User: Which surface of the target does this nanobody cover? The target is a PilF-like fimbrial biogenesis and twitching motility protein from Pasteurellaceae.

Target sequence: MFAKFLKKITACMAIVLLAACSSQQESSSEPEFNRSEAVKARINLALAYLEQNDFPKAKQNIDKALAHDEKDYLPYSVLAYYYQQTGDIENAEKAYQQALNLSENRPDVLNNYGTFLCKQGQFQQAYQQFEQAVKSPKPYYHQADSLENIILCAKKEPNPQKVNETLTQLEKLDKARANLLKENQ

Starting nanobody: QVQLVESGGGLVQAGGSLRLSCAASGRTTSLFAMGWFRQAQGKEREFVATITGRRGRTYYTNSVKGRFTISRDDATNTVYLQMNSLKPEDTAIYYCAAGPSIFFAPLSEVGDADYWGQGTQVTVSS

Here is the predicted structure of the unmutated complex.
């Protein structure tokens, strides 16, 4: 159907029929589609099973979420958490990489990956993820969380210089949290 | 299945206070965050505040920091938004929301929310 639309015609078109309004938003640069109801339901179940330590049923629901939409980053974040909880380091790493790729380095995914790396003793790589989250051009309300994670990770390494430098940064954002971290030595 | 029911909205003069409540029923987990979004007439729904399930950490949009406080009562599965020093710009429908929060995955964008309440109107007169 060649309606006389301006440059922004769209889409759904298939056509439509017209009264339905082409519902598809054109030129939307980033697909800001609602997550499908099927993926939401499966992830909700997976998280409930993870909290109950029912790892087989958690994995089953993660797999079903991925079958519904393999391009959604959230099932891969849940999968990475699942593999961490079950001790499968290699597959946790793969799941984090896929979540980062699909989310275009979403700061919360960077943060979660950094905590995984820190637990593995990969301290430099962990700091890189946390620091990238802090400096992300994307909206991020959790910069203090990433700085705290650097401090906790640097205490574990140990790296006292990294601790002190990062505490100075955290004081500028959240002085009360920085003070709590100084007291919990 | 999670159901969210807001209450506590109303009309208040500028400088006044209100406390919103959101009771959650159904299955919730410590892997969910709960929070508040608002929508003023003619505007898009925007993030106001969230509280994470596992650590209980709180996050606020800049325009409400220092005036609003989010808190959670785990025994009743209820989230509160204490709103002080209200301004006419705070007039909106306030929506309770819930969504997955694995470690540091925040509920700070509309797309992060899987569940929504029906909303409660807050009107701040000058």
């Amino acid at each position: 159907m060649f309606a006389k639309f301006l440059k922004k015609i769209t889409a759904c078109m298939a056509i439509v029929l017209l009264a339905a309004c082409s519902s598809q938003q054109e030129s939307s640069s980033e697909p800001e589609f609602n997550r499908s109801e099927a993926v939401k339901a499966r992830i909700n179940l997976a998280l409930a099973y993870l909290e109950q330590n029912d790892f087989p049923k958690a994995k089953q629901n993660i797999d079903k979420a991925l079958a519904h939409d393999e391009k959604d980053y959230l099932p891969y974040s849940v999968l990475a958490y699942y593999y961490q909880q079950t001790g499968d380091i290699e597959n946790a790493e793969k799941a984090y990489q896929q979540a980062l790729n699909l989310s275009e380095n979403r700061p919360d995914v960077l943060n979660n990956y950094g905590t995984f790396l820190c637990k593995q003793g990969q301290f430099q790589q962990a700091y890189q993820q946390f620091e990238q989250a802090v400096k992300s051009p994307k909206p991020y309300y959790h910069q203090a969380d990433s700085l705290e994670n650097i401090i906790l990770c640097a205490k574990k390494e140990p790296n006292p210089q990294k601790v002190n430098e990062t505490l100075t940064q955290l004081e500028k954002l959240d002085k009360a949290r920085a003070n709590l971290l100084k007291e919990n030595q | 299945q999670v159901q969210l029911v807001e209450s506590g909205g109303g009309l208040v003069q500028a400088g006044g206070s209100l406390r919103l409540s959101c009771a959650a029923s159904g299955r919730t987990t410590s892997l969910f965050a709960m929070g508040w979004f608002r929508q003023a007439q003619g505007k898009e729904r925007e993030f106001v505040a969230t509280i994470t399930g596992r650590r209980g950490r709180t996050y606020y949009t800049n325009s409400v920091k220092g005036r609003f406080t989010i808190s959670r009562d785990d025994a009743t599965n209820t989230v509160y938004l204490q709103m002080n020093s209200l301004k006419p710009e705070d007039t909106a429908i306030y929506y309770c929301a819930a969504g997955p929060s694995i470690f540091f995955a925040p509920l700070s964008e509309v797309g992060d929310a899987d569940y929504w309440g029906q909303g409660t109107q807050v009107t701040v007169s000058s």

Advisor: It covers a mostly helical surface. CDR1 lies against target N44, L47, A48 and E51, and CDR2 reaches target H142, D145 and E148. Between them, CDR3 rests on target L74, V78 and Y81, with charged contacts to target R35 and R106. Numbering is sequential along each chain, with no antibody scheme. All structures and binding outcomes here are computed predictions, not measurements.

User: What do the binder replacements R27I, Y59H and Y115L do? R27 rests on target A48, Y59 lies against target H142 and hydrogen-bonds to D145, and Y115 hydrogen-bonds to target N44.

Advisor: Together they are predicted to weaken binding severely, so the starting nanobody remains the parent sequence, the best so far and the base for further replacements. No reliable complex emerges. Leucine cannot form the tyrosine's hydrogen bond, which may contribute.

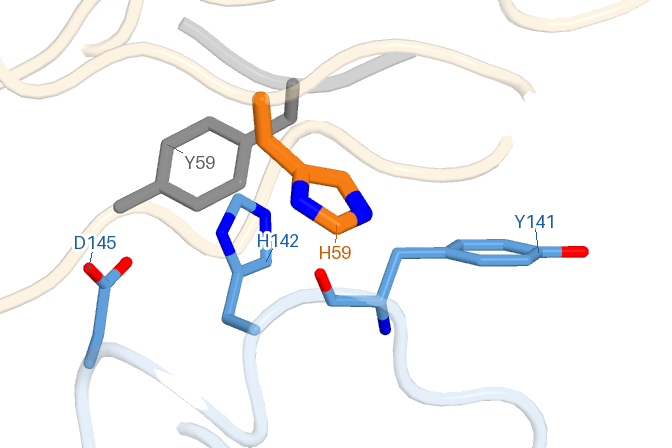
Binder Y59H beside target Y141, H142 and D145, with the old side chain gray, the new one orange and target residues blue. These views use one predicted model apiece and draw its polar contacts as dashes; a bond that most other predictions lack is treated as absent in the text.

User: What about P106E and D114A? Binder P106 sits against target D108 and H142, while D114 pairs with target R35 and touches K40.

Advisor: This design is predicted to impair binding greatly and is dropped. Its placement is uncertain, but it plausibly suffers from putting a negative charge near target D108 while removing the one that paired with R35.

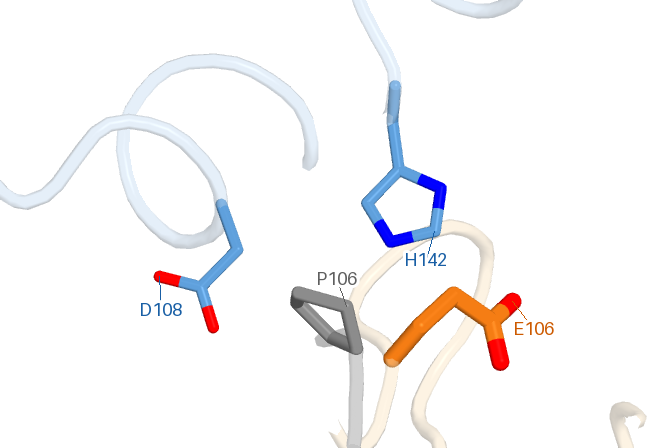
Binder P106E with target D108 and H142.

User: How do F32Y, I102L and E109S fare? Binder F32 touches target N44 and L47. I102 contacts target L47, V78 and Y81, its backbone bonding to N112, and E109 forms a salt bridge with target R106.

Advisor: They are predicted to improve binding, and all join the parent sequence. Y32 keeps target L47 and hydrogen-bonds to N44. L102 trades target L47 for S77, while S109 has no lasting contact. Binder Y115 switches from target N44 to the K40 backbone, and binder R27 bonds to N44 through its backbone. The added hydroxyl and reshaped hydrophobic side chain may fit these helices better, though neither is tested alone.

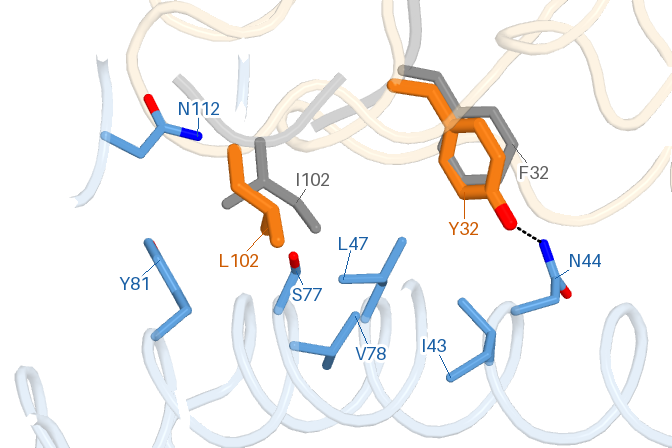
Binder I102L and F32Y among target I43, N44, L47, S77, V78, Y81 and N112.

User: And V110A with D112V? Binder V110 has no regular partner, and D112 forms a salt bridge with target R106.

Advisor: The pair is predicted to weaken binding sharply and is not kept. The nanobody shifts, with the A110 backbone bonding to target H142 and V112 only grazing R106. Binder L31 and R54 lose target Y81, and Y32 loses its bond to target N44. The salt bridge may help position this particular parent sequence.

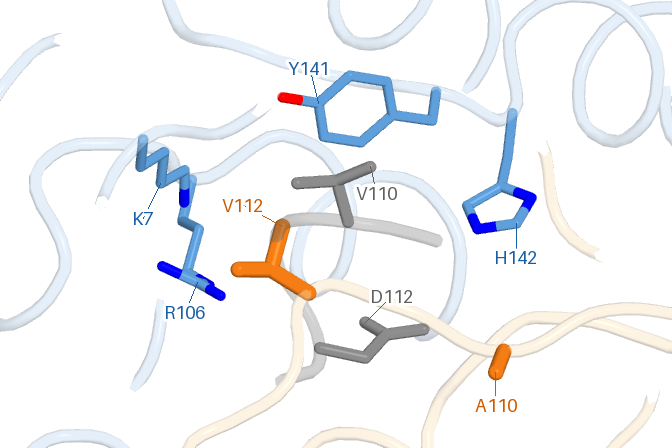
Binder D112V and V110A near target K7, R106, Y141 and H142, with the old binder laid onto the new pose.

User: What happens with R57K, F104L and Y115D? Binder R57 pairs with target D145 and E148, close to R177. F104 lies on target N111, T115 and N149, and Y115 bonds to the target K40 backbone.

Advisor: Binding is predicted to be greatly impaired, and the parent sequence stands. No dependable arrangement is found. Lysine keeps the charge but offers fewer hydrogen bonds, and both aromatic rings are gone, so any of these losses could matter.

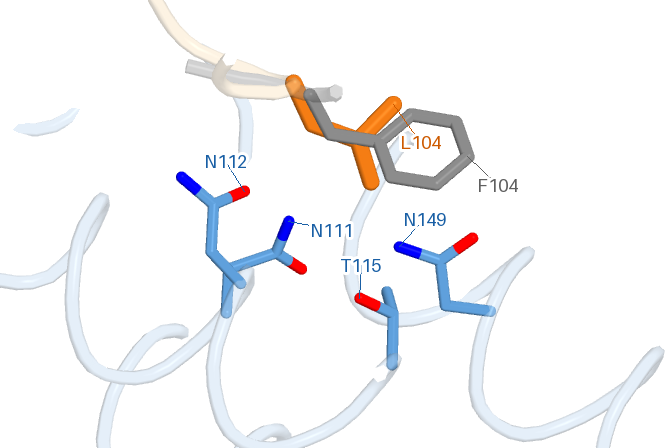
Binder F104L with target N111, N112, T115 and N149.

User: What of S30G, A105V and V110G? Binder S30 hydrogen-bonds to target E51 through side chain and backbone, while A105 and V110 lack stable contacts.

Advisor: The design is predicted to weaken binding drastically and is set aside. The nanobody has no trustworthy position on the target. Glycine removes the hydroxyl that served target E51, and the other replacements may alter the shape of CDR3.

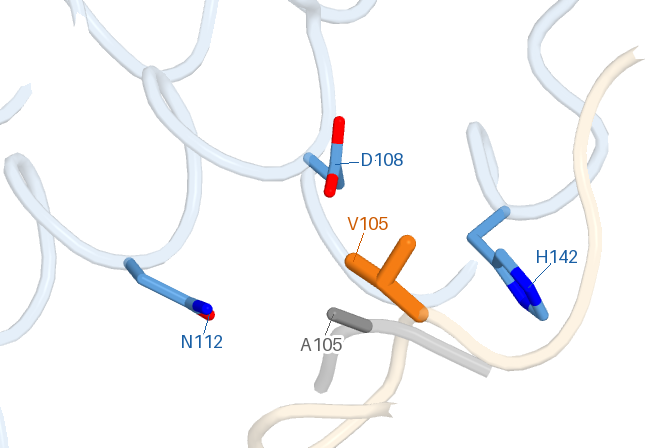
Binder A105V near target D108, N112 and H142.

User: How about T29V, R54D and Y115W? Binder T29 touches target A48 and E51, R54 hydrogen-bonds to target Y81, and Y115 to the target K40 backbone.

Advisor: These are predicted to impair binding heavily, so none carries forward. The nanobody moves, V29 retains only target E51, and D54 and W115 find no steady partners. Binder R55 gains a salt bridge to target E148, but R27 loses its bond to target N44. Losing hydrogen bonds at separate sites probably loosens the fit.

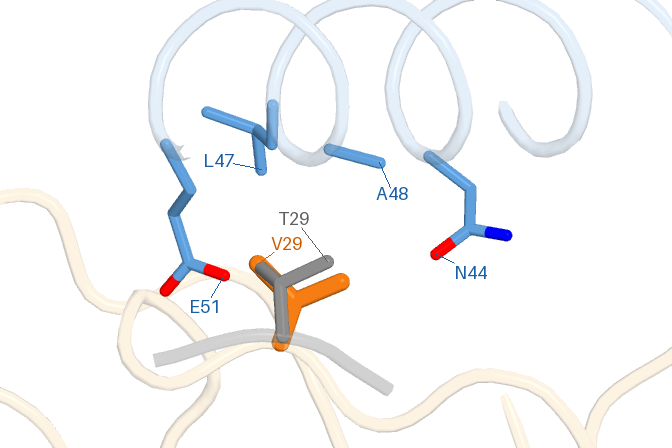
Binder T29V beside target N44, L47, A48 and E51.

User: What do Y59N and F103G do? Binder Y59 lies against target H142 and bonds to D145, and F103 rests on target Y81, Q84 and N112.

Advisor: They are predicted to strengthen binding, and both enter the parent sequence. N59 hydrogen-bonds to target H142, D145 and R177, while G103 makes no lasting contact. Binder T50 now touches target H142, R57 exchanges its salt bridge with target D145 for a bond to N149, and R54 loses target Y81. A compact amide that both donates and accepts hydrogen bonds seems suited to this polar patch, although the glycine may contribute too.

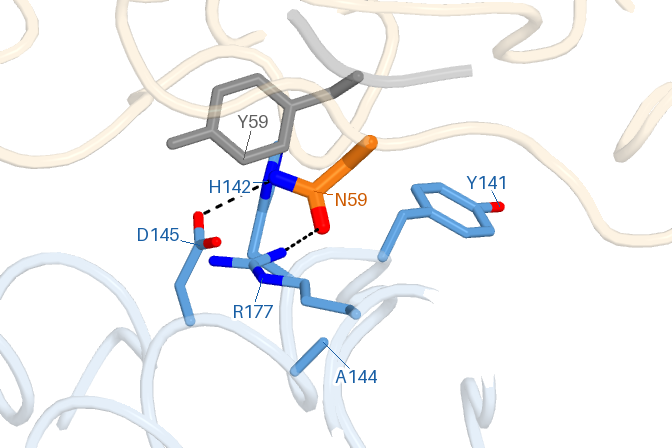
Binder Y59N with target Y141, H142, A144, D145 and R177.

User: And T29L with S30F? Both binder residues currently hydrogen-bond to target E51, and T29 also touches target A48.

Advisor: This design is predicted to weaken binding and is discarded. L29 only brushes target E51, F30 leans on it without bonding, and binder N59 loses target R177. The carboxylate of E51 likely prefers small hydroxyl donors to hydrophobic bulk.

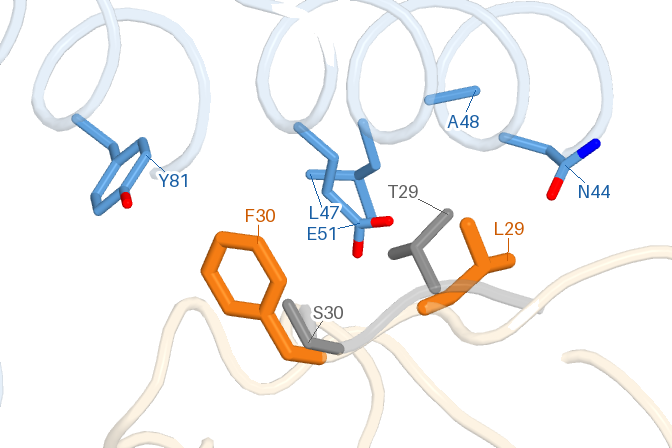
Binder T29L and S30F near target N44, L47, A48, E51 and Y81.

User: What about R55G, V110A and D112V? Binder R55 and V110 have no consistent contacts, and D112 pairs with target R106.

Advisor: They are predicted to leave binding about the same, so the parent sequence stays. G55 remains free, A110 skims target P31, and V112 rests against target R106. Binder R54 regains target Y81. These contacts may offset the lost salt bridge.

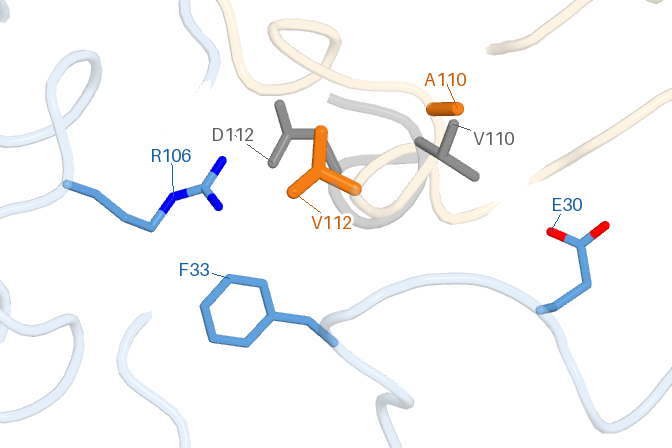
Binder D112V and V110A with target E30, F33 and R106.

User: What if R55 stays, leaving just V110A and D112V, at the unengaged binder valine and the aspartate paired with target R106?

Advisor: Again binding is predicted to be essentially unchanged, and the pair is not adopted. A110 grazes target Y141 and V112 touches target F33. R55G therefore makes little difference here. The same pair is very costly before Y59N and F103G, which suggests that those replacements make the interface more tolerant of it.

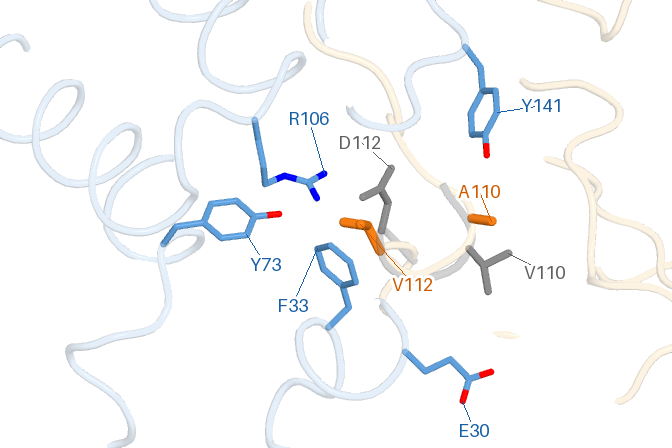
Binder D112V and V110A near target E30, F33, Y73, R106 and Y141.

User: How do T50A and N59H fare? Binder T50 touches target H142, and N59 bonds to target H142, D145 and R177.

Advisor: They are predicted to impair binding and are left out. A50 loses contact, and H59 touches target H142 but bonds only to D145. Binder R57 returns from target N149 to its salt bridge with D145. The pattern resembles that of tyrosine at 59, hinting that a ring fits less well, though the alanine may share the cost.

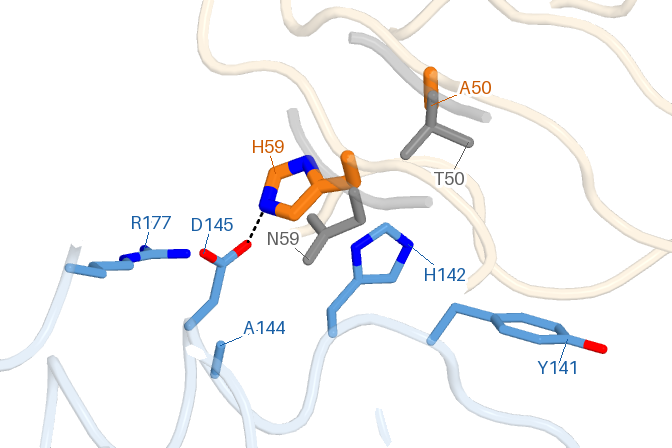
Binder N59H and T50A with target Y141, H142, A144, D145 and R177.

User: What comes of S109L and G111E? Binder S109 lightly touches target P139 and Y141, and G111 just reaches target F33.

Advisor: Binding is predicted to hold roughly level, and the parent sequence is retained. L109 settles on target P139 and E111 forms a salt bridge with target R106. However, binder N59 loses target R177 and S108 loses target Y140, so gains and losses may cancel.

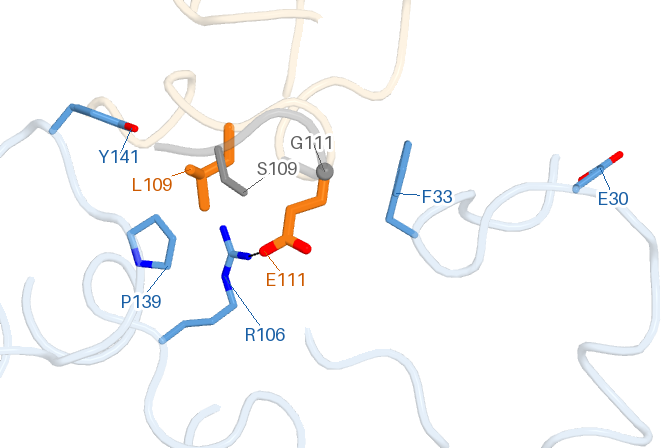
Binder G111E and S109L beside target E30, F33, R106, P139 and Y141.

User: And T28I, R55G and D112V? Binder T28 and R55 have no steady partners, while D112 pairs with target R106.

Advisor: This combination is predicted to improve binding and becomes the parent sequence. I28 and G55 make no lasting contact, V112 lies against target R106, and binder R54 recovers target Y81 as S108 loses target Y140. It differs from the neutral design containing R55G by having I28 and keeping V110, but the contacts do not explain the gain.

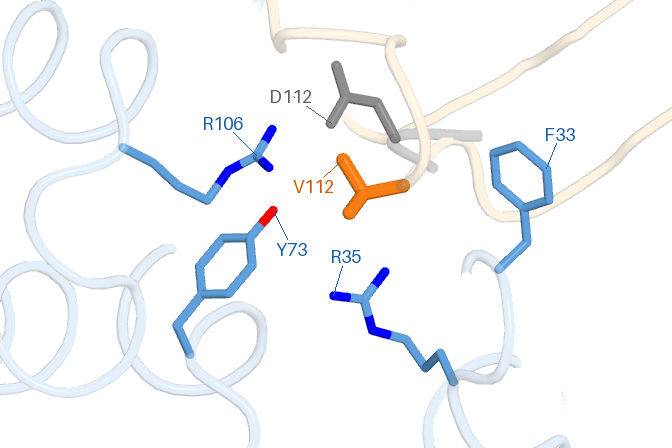
Binder D112V with target F33, R35, Y73 and R106.

User: What do Y32F, N59Y and L102I do? Binder Y32 bonds to target N44 and touches L47, N59 bonds to target H142, D145 and R177, and L102 rests on target S77 and V78.

Advisor: Restoring these starting residues is predicted to weaken binding greatly, so the parent sequence stands. F32 touches target N44 and L47 without a hydrogen bond, Y59 bonds only to target D145, and I102 has just a backbone bond to target N112. Binder R57 also loses target N149. This supports the value of Y32, N59 and L102 as a group.

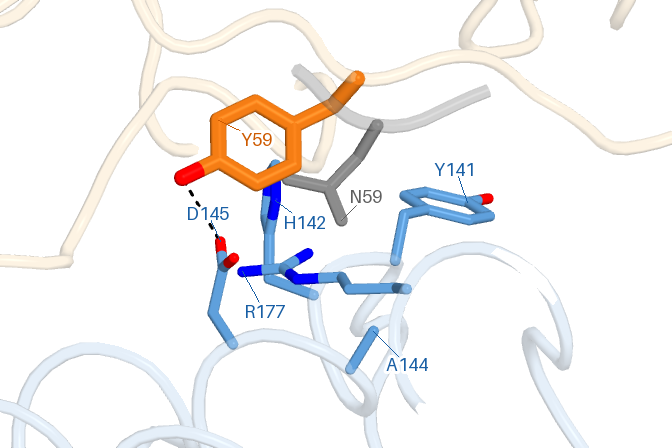
Binder N59Y beside target Y141, H142, A144, D145 and R177.

User: Which design is best overall?

Advisor: The one carrying T28I, F32Y, R55G, Y59N, I102L, F103G, E109S and D112V. Relative to the start, it is predicted to strengthen binding greatly, with a confidently modelled interface.

Its sequence: QVQLVESGGGLVQAGGSLRLSCAASGRITSLYAMGWFRQAQGKEREFVATITGRGGRTNYTNSVKGRFTISRDDATNTVYLQMNSLKPEDTAIYYCAAGPSLGFAPLSSVGVADYWGQGTQVTVSS

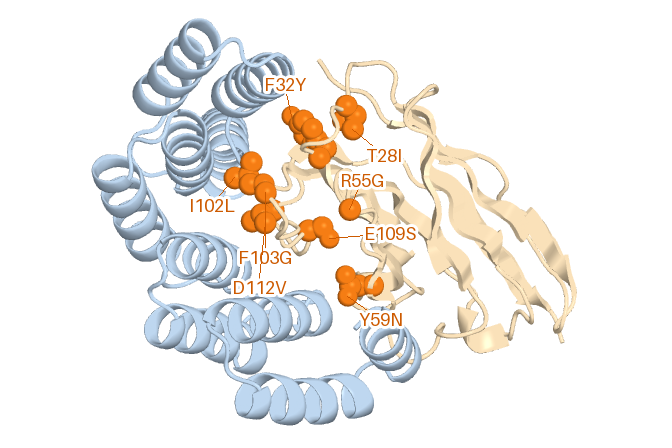
The whole final complex, with the target pale blue, the binder pale orange and side chains that differ from the start as orange spheres.

User: What does this target want from a binder?

Advisor: The predictions favor polar contacts around a hydrophobic center, though every design combines replacements, so individual preferences are inferred. Binder L31, P100 and L102 cover target L47, L74, V78 and Y81. Beside them, small hydroxyl residues at binder 29 and 30 suit target E51, and tyrosine at 32 suits target N44.

In CDR2, the predictions favor asparagine at 59 for target H142, D145 and R177, threonine at 50 against target H142, and arginines at 54 and 57 facing target E51 and E148. In CDR3, D114 pairs with target R35 and Y115 bonds to the target K40 backbone. The best design needs neither a ring at binder 103 nor a salt bridge to target R106.

They disfavor hydrophobic replacements facing target E51, rings at binder 59, an acid near target D108, and combinations that remove binder D114 or Y115.